Target, a DUF2203 family protein from Chloroflexota: METRYFSVEEANELLADIEPLMERLLERRTKVVESRQQIYQLLAAGNSDFGGPAASELAQDFMVIERLARKIRSHGCIIKDLNNGLVDFLSKRDGREIYLCWRYGEPRVEFFHELHMGFKGRQHI

Starting nanobody, numbered sequentially along the chain: DVQLQASGGGSVQAGGSLRLSCVASQNLFSLNNMGWYRQVPGSQRERVALINSQSSYIAGSVEGRFTISRDNAKNSIYLQMNNLKPEDSAVYYCRAFNGLFYWGQGTQVTVSS

Backbone model:
């Protein structure tokens, strides 16, 4: 079993591809959240005409999100938190495994954390 | 829930300047990625500029003419638009991200030749 390790430079080079995909994913996720709220309002009002087009569009939106997520993962990184756009890249620091950590909106990969620590435990590189 | 209020649009002759403002309903430190987008009717929304606490981005098509800045005390970001061209005519939208994307109402910019 081969394990891919990323350098800081490699991870940063991939952001040119990953950031636009993550933005499109998060935009579609926002649309899904808004659509779900609209459907709930119709249900609360007793409106029976909420089915076909709205349900179909929602299903298509989930398929787009999944496709974008697969494209991001195809670079070899891990989506840790889809809601906030957290991505980890497996790396090494001083002979041990760590995750390089990037959150959507950050200009570059500048943080890392131990495999067990997660976002809250991340440190500046 | 984040509310964004954009302003500063208007009509101006080519070569003129405008400054767009966007006021957020909450502290900018909780907003990870704010910026400006523009849209001509019938076209997709185009990214113009982004800003966070450490850096900024300006689209190549407006580089050297537009500048983005932020004022944390006023919960505001700004787009300074210099040397405007008719091609810059569009509805300009402010956007922020905090787990979800939030859009302001557009402000119309019209550049006449």
């Amino acid at each position: 079993m081969e394990t891919r390790y990323f350098s800081v430079e490699e991870a940063n080079e991939l952001l040119a591809d990953i950031e636009p995909l993550m933005e499109r994913l998060l935009e579609r996720r926002t649309k899904v959240v808004e659509s779900r709220q609209q459907i709930y309002q119709l249900l609360a009002a007793g409106n029976s005409d909420f089915g076909g087009p709205a349900a179909s569009e929602l299903a298509q939106d989930f398929m787009v999100i999944e496709r974008l997520a697969r494209k991001i993962r195809s670079h070899g990184c891990i989506i840790k938190d889809l809601n906030n756009g957290l991505v980890d890249f497996l790396s090494k620091r001083d002979g041990r495994e760590i995750y390089l950590c990037w959150r959507y909106g950050e200009p570059r990969v500048e943080f890392f954390h131990e495999l067990h620590m997660g976002f809250k435990g991340r440190q500046h590189i | 829930d984040v509310q964004l209020q954009a302003s500063g649009g208007g009509s101006v002759q080519a070569g003129g300047s405008l400054r767009l403002s966007c006021v957020a309903s909450q502290n900018l430190f909780s907003l990870n990625n704010m910026g400006w987008y523009r849209q001509v009717p019938g076209s997709q929304r185009e990214r113009v500029a982004l800003i966070n606490s450490q850096s900024s981005y300006i689209a190549g098509s407006v580089e050297g003419r537009f500048t983005i800045s932020r004022d944390n005390a006023k919960n505001s970001i700004y787009l300074q638009m210099n040397n405007l061209k008719p091609e810059d005519s569009a509805v300009y939208y402010c956007r922020a991200f905090n787990g979800l994307f939030y859009w302001g109402q557009g402000t119309q910019v019209t550049v006449s030749s």

All structures and effects on binding described here were computed, not measured.

## Variant 1: S55D and F101V

The predicted interaction between the target and the S55D/F101V variant suffered greatly. In the starting design, S55 in CDR2 only grazed target P107, while F101 in CDR3 lay against target L26, E27 and Y104 and hydrogen-bonded through its backbone to T30. The variant could not be placed reliably on the target. Valine probably covered too little of the ring's site, although the new charge at 55 may also have mattered. The starting design remained the baseline.

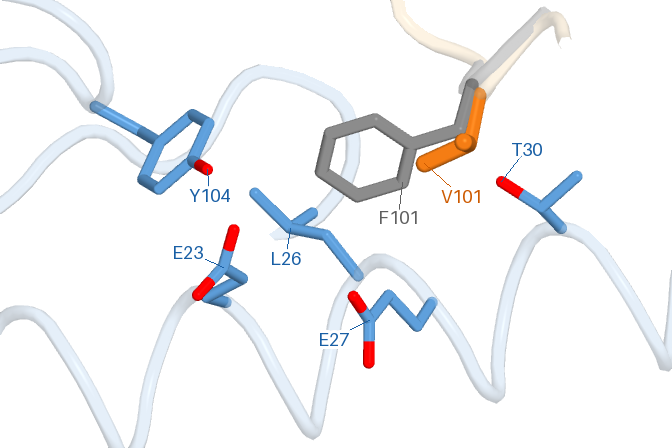
F101V laid onto the earlier pose near target L26, E27, T30 and Y104, with the old side chain gray, the new one orange and target residues blue. Here and below, any dashes link polar atoms that lie close in one sampled model; the text follows the consensus of the predictions, so the two can differ.

## Variant 2: F97Y and L100H

The binder with F97Y and L100H was predicted to be far weaker than the baseline. These CDR3 positions had supplied hydrophobic contacts, F97 to target L26 and Y104, and L100 to target T30 and V33. No trustworthy pose emerged. Both mutations added polar groups, which can be costly to bury without a partner, but their effects could not be separated. Neither was kept.

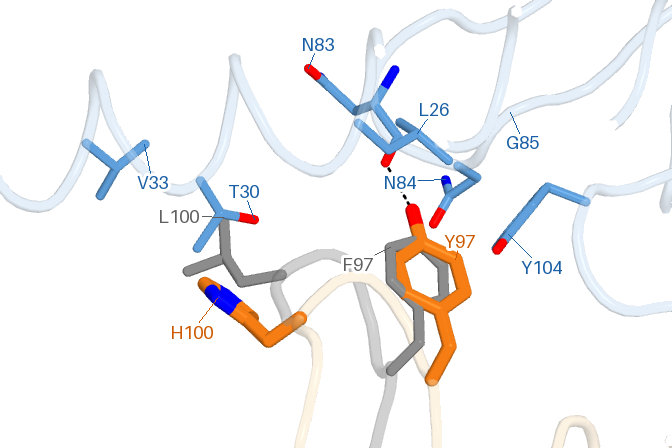
F97Y and L100H near target L26, T30, V33 and Y104.

## Variant 3: N32Q

The computed effect of N32Q on binding was positive. N32 in CDR1 had only skimmed target R103, Y104 and G105. Glutamine hydrogen-bonded to the backbone of target N84 and Y104 and rested against R103, while binder S55 settled onto target P107. The extra methylene probably brought the same amide group within reach of partners that asparagine missed. This variant became the baseline.

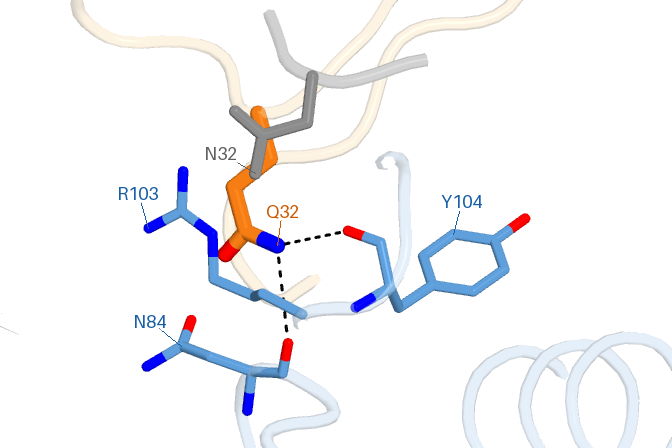
N32Q with target N84, R103 and Y104.

## Variant 4: N52R and G99Y

With N52R and G99Y, modelled binding dropped sharply. N52 in CDR2 had hydrogen-bonded to the backbone of target G105, whereas arginine found no stable partner. G99 in CDR3 had made a backbone hydrogen bond to target R29. Tyrosine also bonded to R29 and added packing against R29, N83 and N84, but binder Q32 lost its hold on target N84, R103 and Y104. The larger side chains may have gained local contact at the expense of the surrounding fit. Both were discarded.

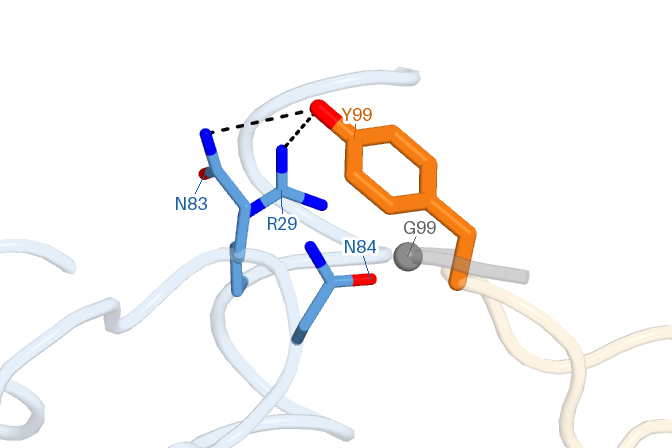
G99Y with target R29, N83 and N84.

## Variant 5: S55A and F101I

S55A and F101I greatly weakened predicted binding. Alanine gave up serine's contact with target P107. Isoleucine still met target L26 and E27 and kept the backbone bond to T30, but no longer packed against T30 or Y104. Binder R95 lost its salt bridge to target E27, and Q32 lost its bonds to the target backbone. New contacts from binder Q32, N33 and R95 to target R103 and Y104 did not compensate. Hydrophobicity alone seemed insufficient at 101, though S55A may have shared the blame. The baseline stood.

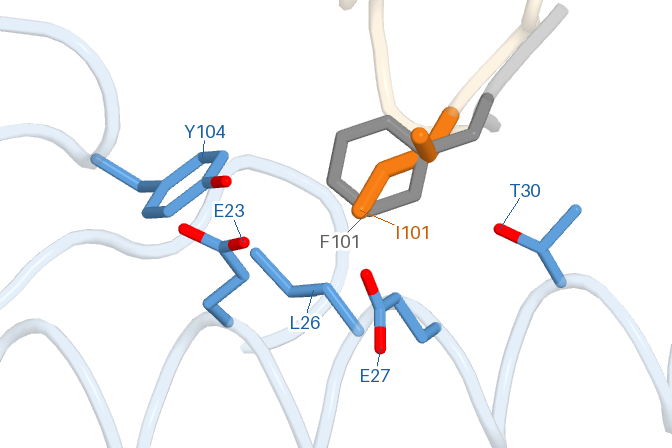
F101I with target L26, E27, T30 and Y104.

## Variant 6: Q32R and F101H

The modelled interaction between the target and the Q32R/F101H variant suffered badly. With no credible pose, only the old contacts offered clues. Arginine replaced an amide that had bonded to the target backbone, and brought a positive charge to a position beside target R103. Histidine kept a ring at 101, but a smaller, more polar one for the site by target L26 and Y104. Either could have caused the loss, and neither was retained.

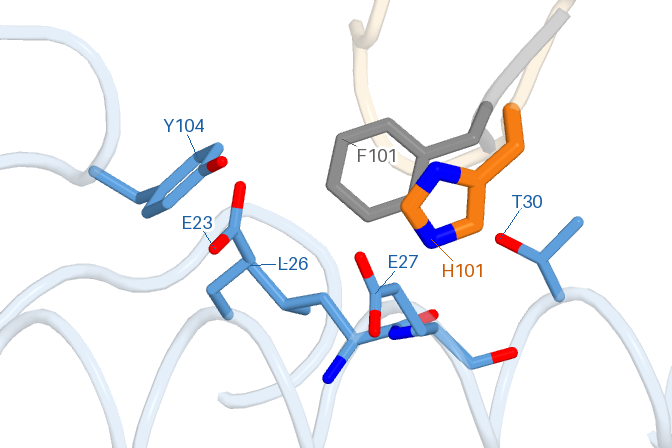
F101H laid onto the earlier pose near target L26, E27, T30 and Y104.

## Variant 7: N52T and F101R

The binder with N52T and F101R came out far weaker than the baseline in the prediction, and its position on the target was uncertain. Threonine may have been too short to reproduce the bond from N52 to target G105. Arginine might seem suited to the neighborhood of target E27, but phenylalanine had also covered L26 and Y104, a job that a charged, flexible side chain probably does poorly. The baseline still carried only N32Q.

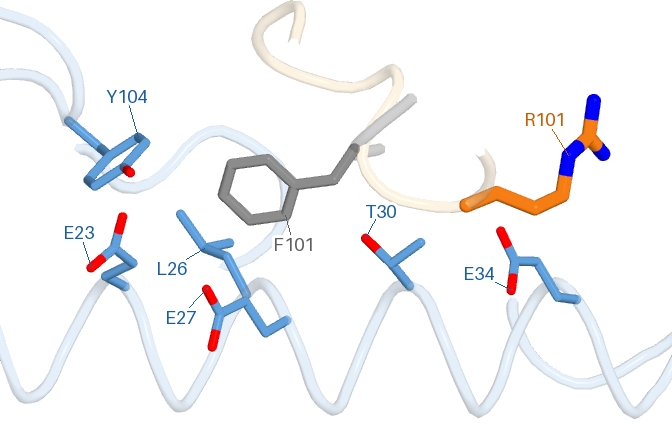
F101R laid onto the earlier pose near target E23, L26, E27 and Y104.

## Variant 8: N33S and L100T

The predicted effect of N33S and L100T on binding was neutral. Serine in CDR1 lay against target G105, as asparagine had in the baseline, and threonine took over leucine's contacts with target T30 and V33. Binder Q54 also moved against target F111. Both positions appeared to tolerate a smaller, polar side chain, at least in combination, but the pair offered no advantage and was not kept.

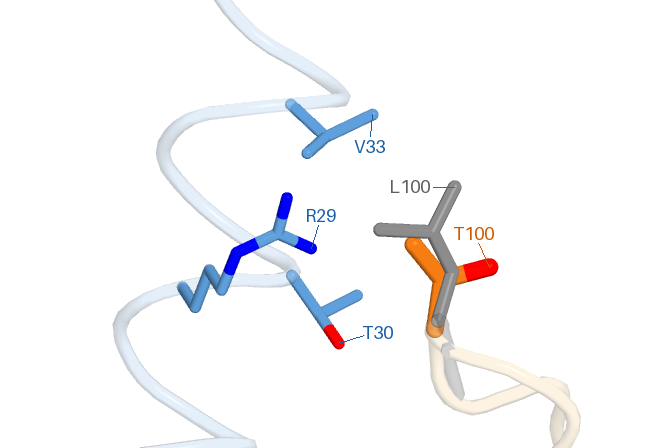
L100T with target R29, T30 and V33.

## Variant 9: L100I

With L100I, modelled binding held steady. Isoleucine met the same target residues as leucine, T30 and V33. Moving the branch point of this hydrophobic side chain apparently offered the target helix nothing new, and L100 stayed.

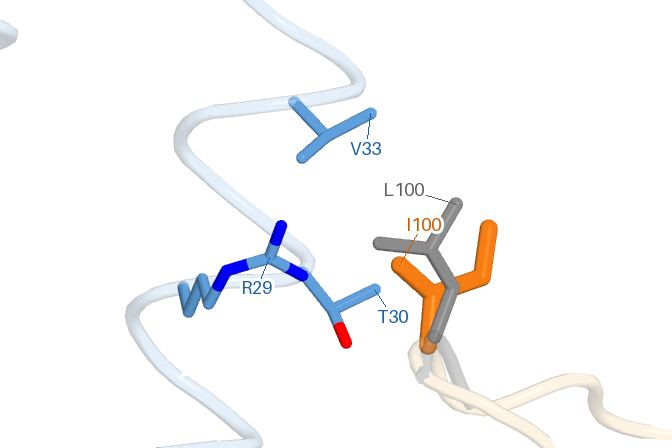
L100I with target R29, T30 and V33.

## Variant 10: Q54R and N98R

Q54R and N98R improved predicted binding. Q54 in CDR2 had only brushed target F111, while arginine formed a salt bridge with target E110. In CDR3, N98 had had a marginal contact with target N84, and R98 made no lasting one. The salt bridge was the visible gain, but added positive charge near an acidic target surface could also have helped, so neither mutation could be credited alone. Both entered the baseline.

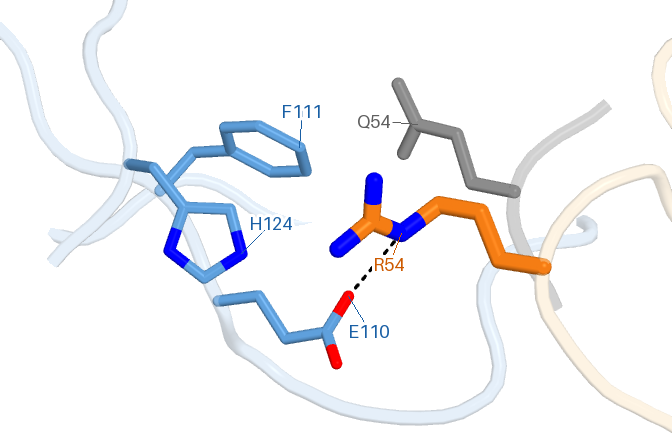
Q54R with target E110, F111 and H124.

## Variant 11: L100I on the new baseline

The computed interaction between the target and the L100I variant suffered this time. Isoleucine again lay against target T30 and V33, and binder F101 even gained packing on T30, so the contacts did not explain the decline. A mutation that was neutral on one baseline had not stayed neutral on the next. Leucine was retained.

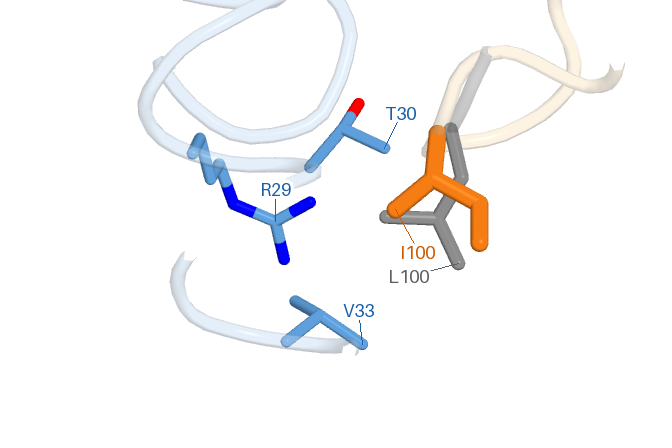
L100I on the new baseline, with target R29, T30 and V33.

## Variant 12: N33V

The binder with N33V was predicted to be stronger than the baseline. Asparagine had packed only against target G105, whereas valine also reached Y104. A compact hydrophobic side chain plausibly suited the tyrosine ring better than an amide did. The gain came even though binder R54 lost its salt bridge to target E110, suggesting that this bridge was dispensable. N33V joined the baseline.

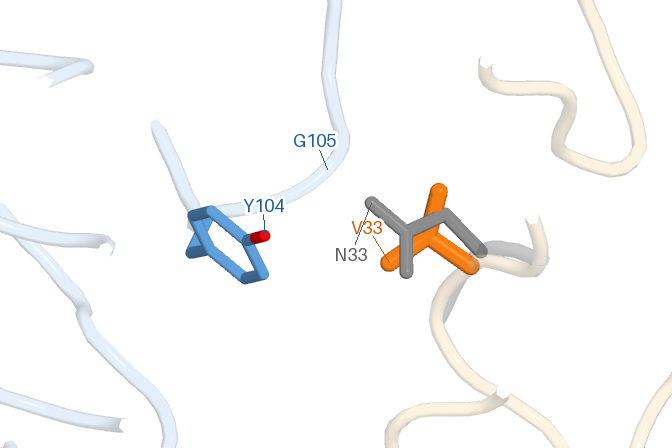
N33V with target Y104 and G105.

## Variant 13: S55G

The modelled effect of S55G on binding was neutral. Glycine kept only a trace of serine's contact with target P107. Meanwhile binder R54 regained the salt bridge to target E110 and hydrogen-bonded to H124, and framework R47 packed against target E23. Either these gains offset the loss or the serine contributed little. The latter would point to F101I as the main problem in variant 5. S55 was left in place.

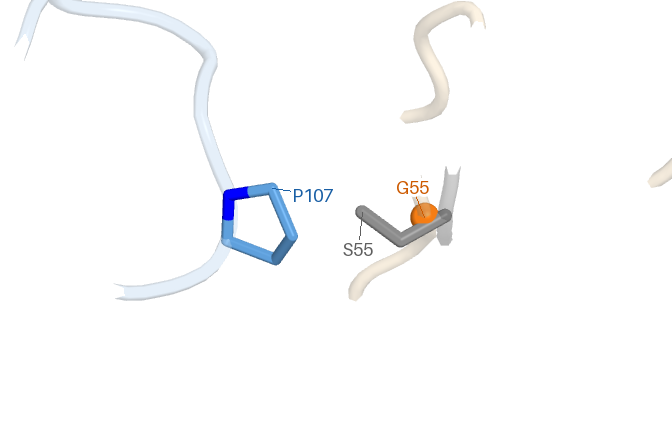
S55G beside target P107.

## Variant 14: F97L and F101L

With F97L and F101L, predicted binding dropped. F97 had spanned target L26, N84 and Y104, but leucine reached only Y104. At 101, leucine packed against target L26, E27 and T30 and preserved the backbone bond, yet lost Y104. Framework Y37 gained packing on target E23, without rescuing the variant. The broad rings apparently bridged the target's helix and its Y104 loop better than aliphatic side chains could, and both stayed.

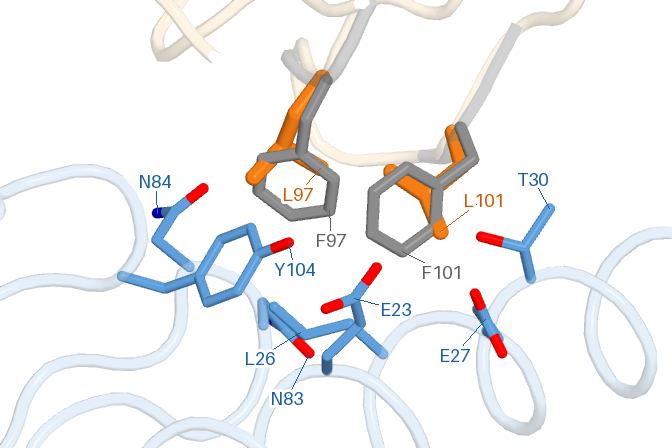
F97L and F101L with target L26, E27, T30, N84 and Y104.

## Variant 15: F97R and G99M

F97R and G99M weakened computed binding severely. Arginine still lay along target L26 and Y104, and exchanged the N84 contact for a hydrogen bond to the backbone of N83. Methionine only skirted target N83 and lacked glycine's backbone bond to R29. Binder V33 also lost target Y104, although R54 gained a bond to target H124. A charge in a hydrophobic site, added bulk at 99, or both may have disturbed the fit. Neither mutation was carried forward.

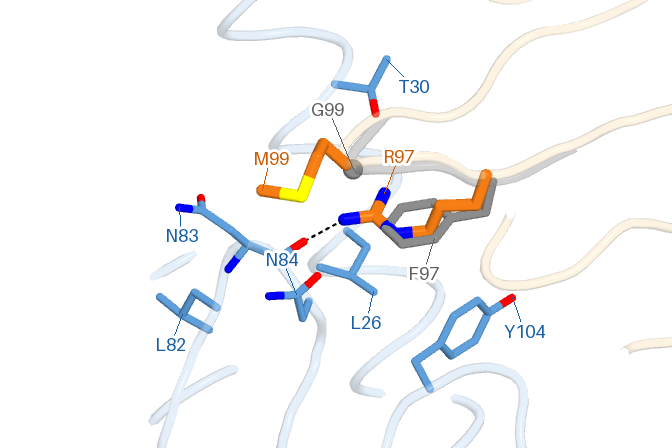
F97R and G99M with target L26, N83, N84 and Y104.

## Variant 16: R54H

The predicted interaction between the target and the R54H variant was essentially unaffected. In this baseline, R54 rested against target F111, while histidine made no persistent contact. Losing that packing at no evident cost suggested that position 54 was peripheral by this stage. The baseline kept arginine.

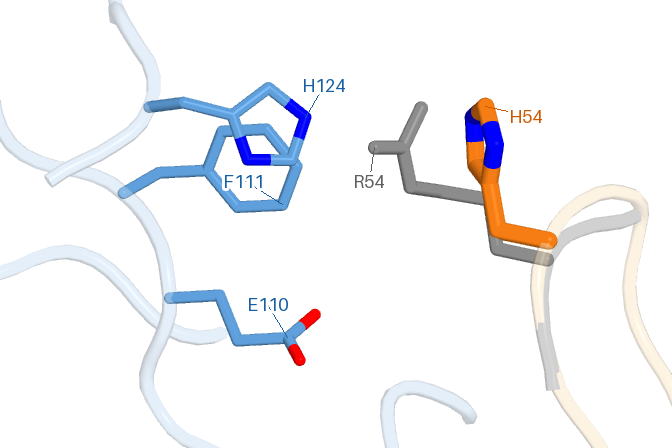
R54H near target E110, F111 and H124.

## Variant 17: V33I and F97L

The binder with V33I and F97L was modelled as weaker than the baseline. Despite its extra carbon, isoleucine touched target G105 but lost Y104. L97 again kept target Y104 while giving up L26 and N84. New bonds from binder Q32 to target R103 and from R54 to E110 did not make up the difference. The repeated decline with F97L cast suspicion on it, although it was never tested alone. Both mutations were rejected.

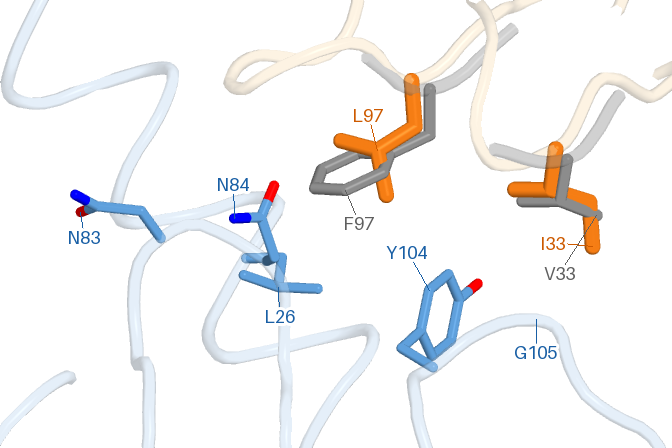
V33I and F97L with target L26, N84, Y104 and G105.

## The resulting design

The best design was variant 12, carrying N32Q, N33V, Q54R and N98R. It was predicted to bind far better than the starting nanobody, with a confidently modelled interface.

Final sequence: DVQLQASGGGSVQAGGSLRLSCVASQNLFSLQVMGWYRQVPGSQRERVALINSRSSYIAGSVEGRFTISRDNAKNSIYLQMNNLKPEDSAVYYCRAFRGLFYWGQGTQVTVSS

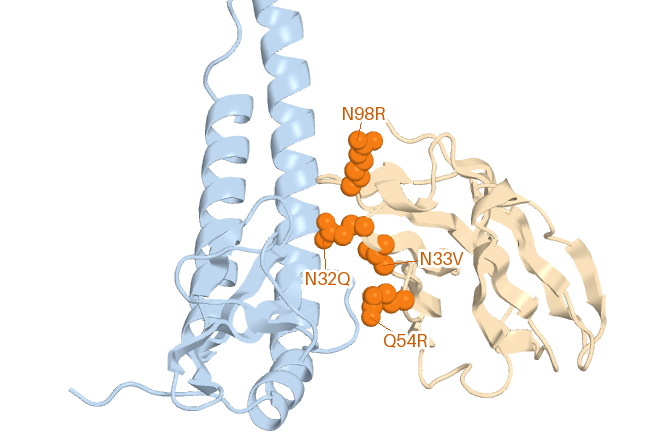
The final complex, with the target pale blue, the binder pale orange and the side chains that differ from the start as orange spheres.

## What the target wanted

The predictions favored a binder built around target Y104 and the neighboring helix. Phenylalanines at binder positions 97 and 101 each joined Y104 to target L26. Every variant that replaced either fared worse, although all carried a second mutation. In CDR1, the clearest individual gains came from glutamine at 32, long enough to bond to the backbone of target N84 and Y104, and valine at 33, which fitted against Y104 and G105.

Polar contacts surrounded this core. Binder R47 paired with target E19 and E23, R95 paired with E23 and E27, and Y37 hydrogen-bonded to E23, though none of these binder positions was varied. Asparagine at 52 and glycine at 99, bonded to target G105 and R29 respectively, were replaced only in pairs that fared badly. Leucine at 100 was a dependable partner for target T30 and V33. Positions 54 and 55 looked more permissive, and the arginines at 54 and 98 were favored as a pair without a lasting salt bridge.

The predictions argued against smaller or more polar replacements for the phenylalanines, against bulk at 99, and against adding peripheral contacts at the cost of those around target Y104.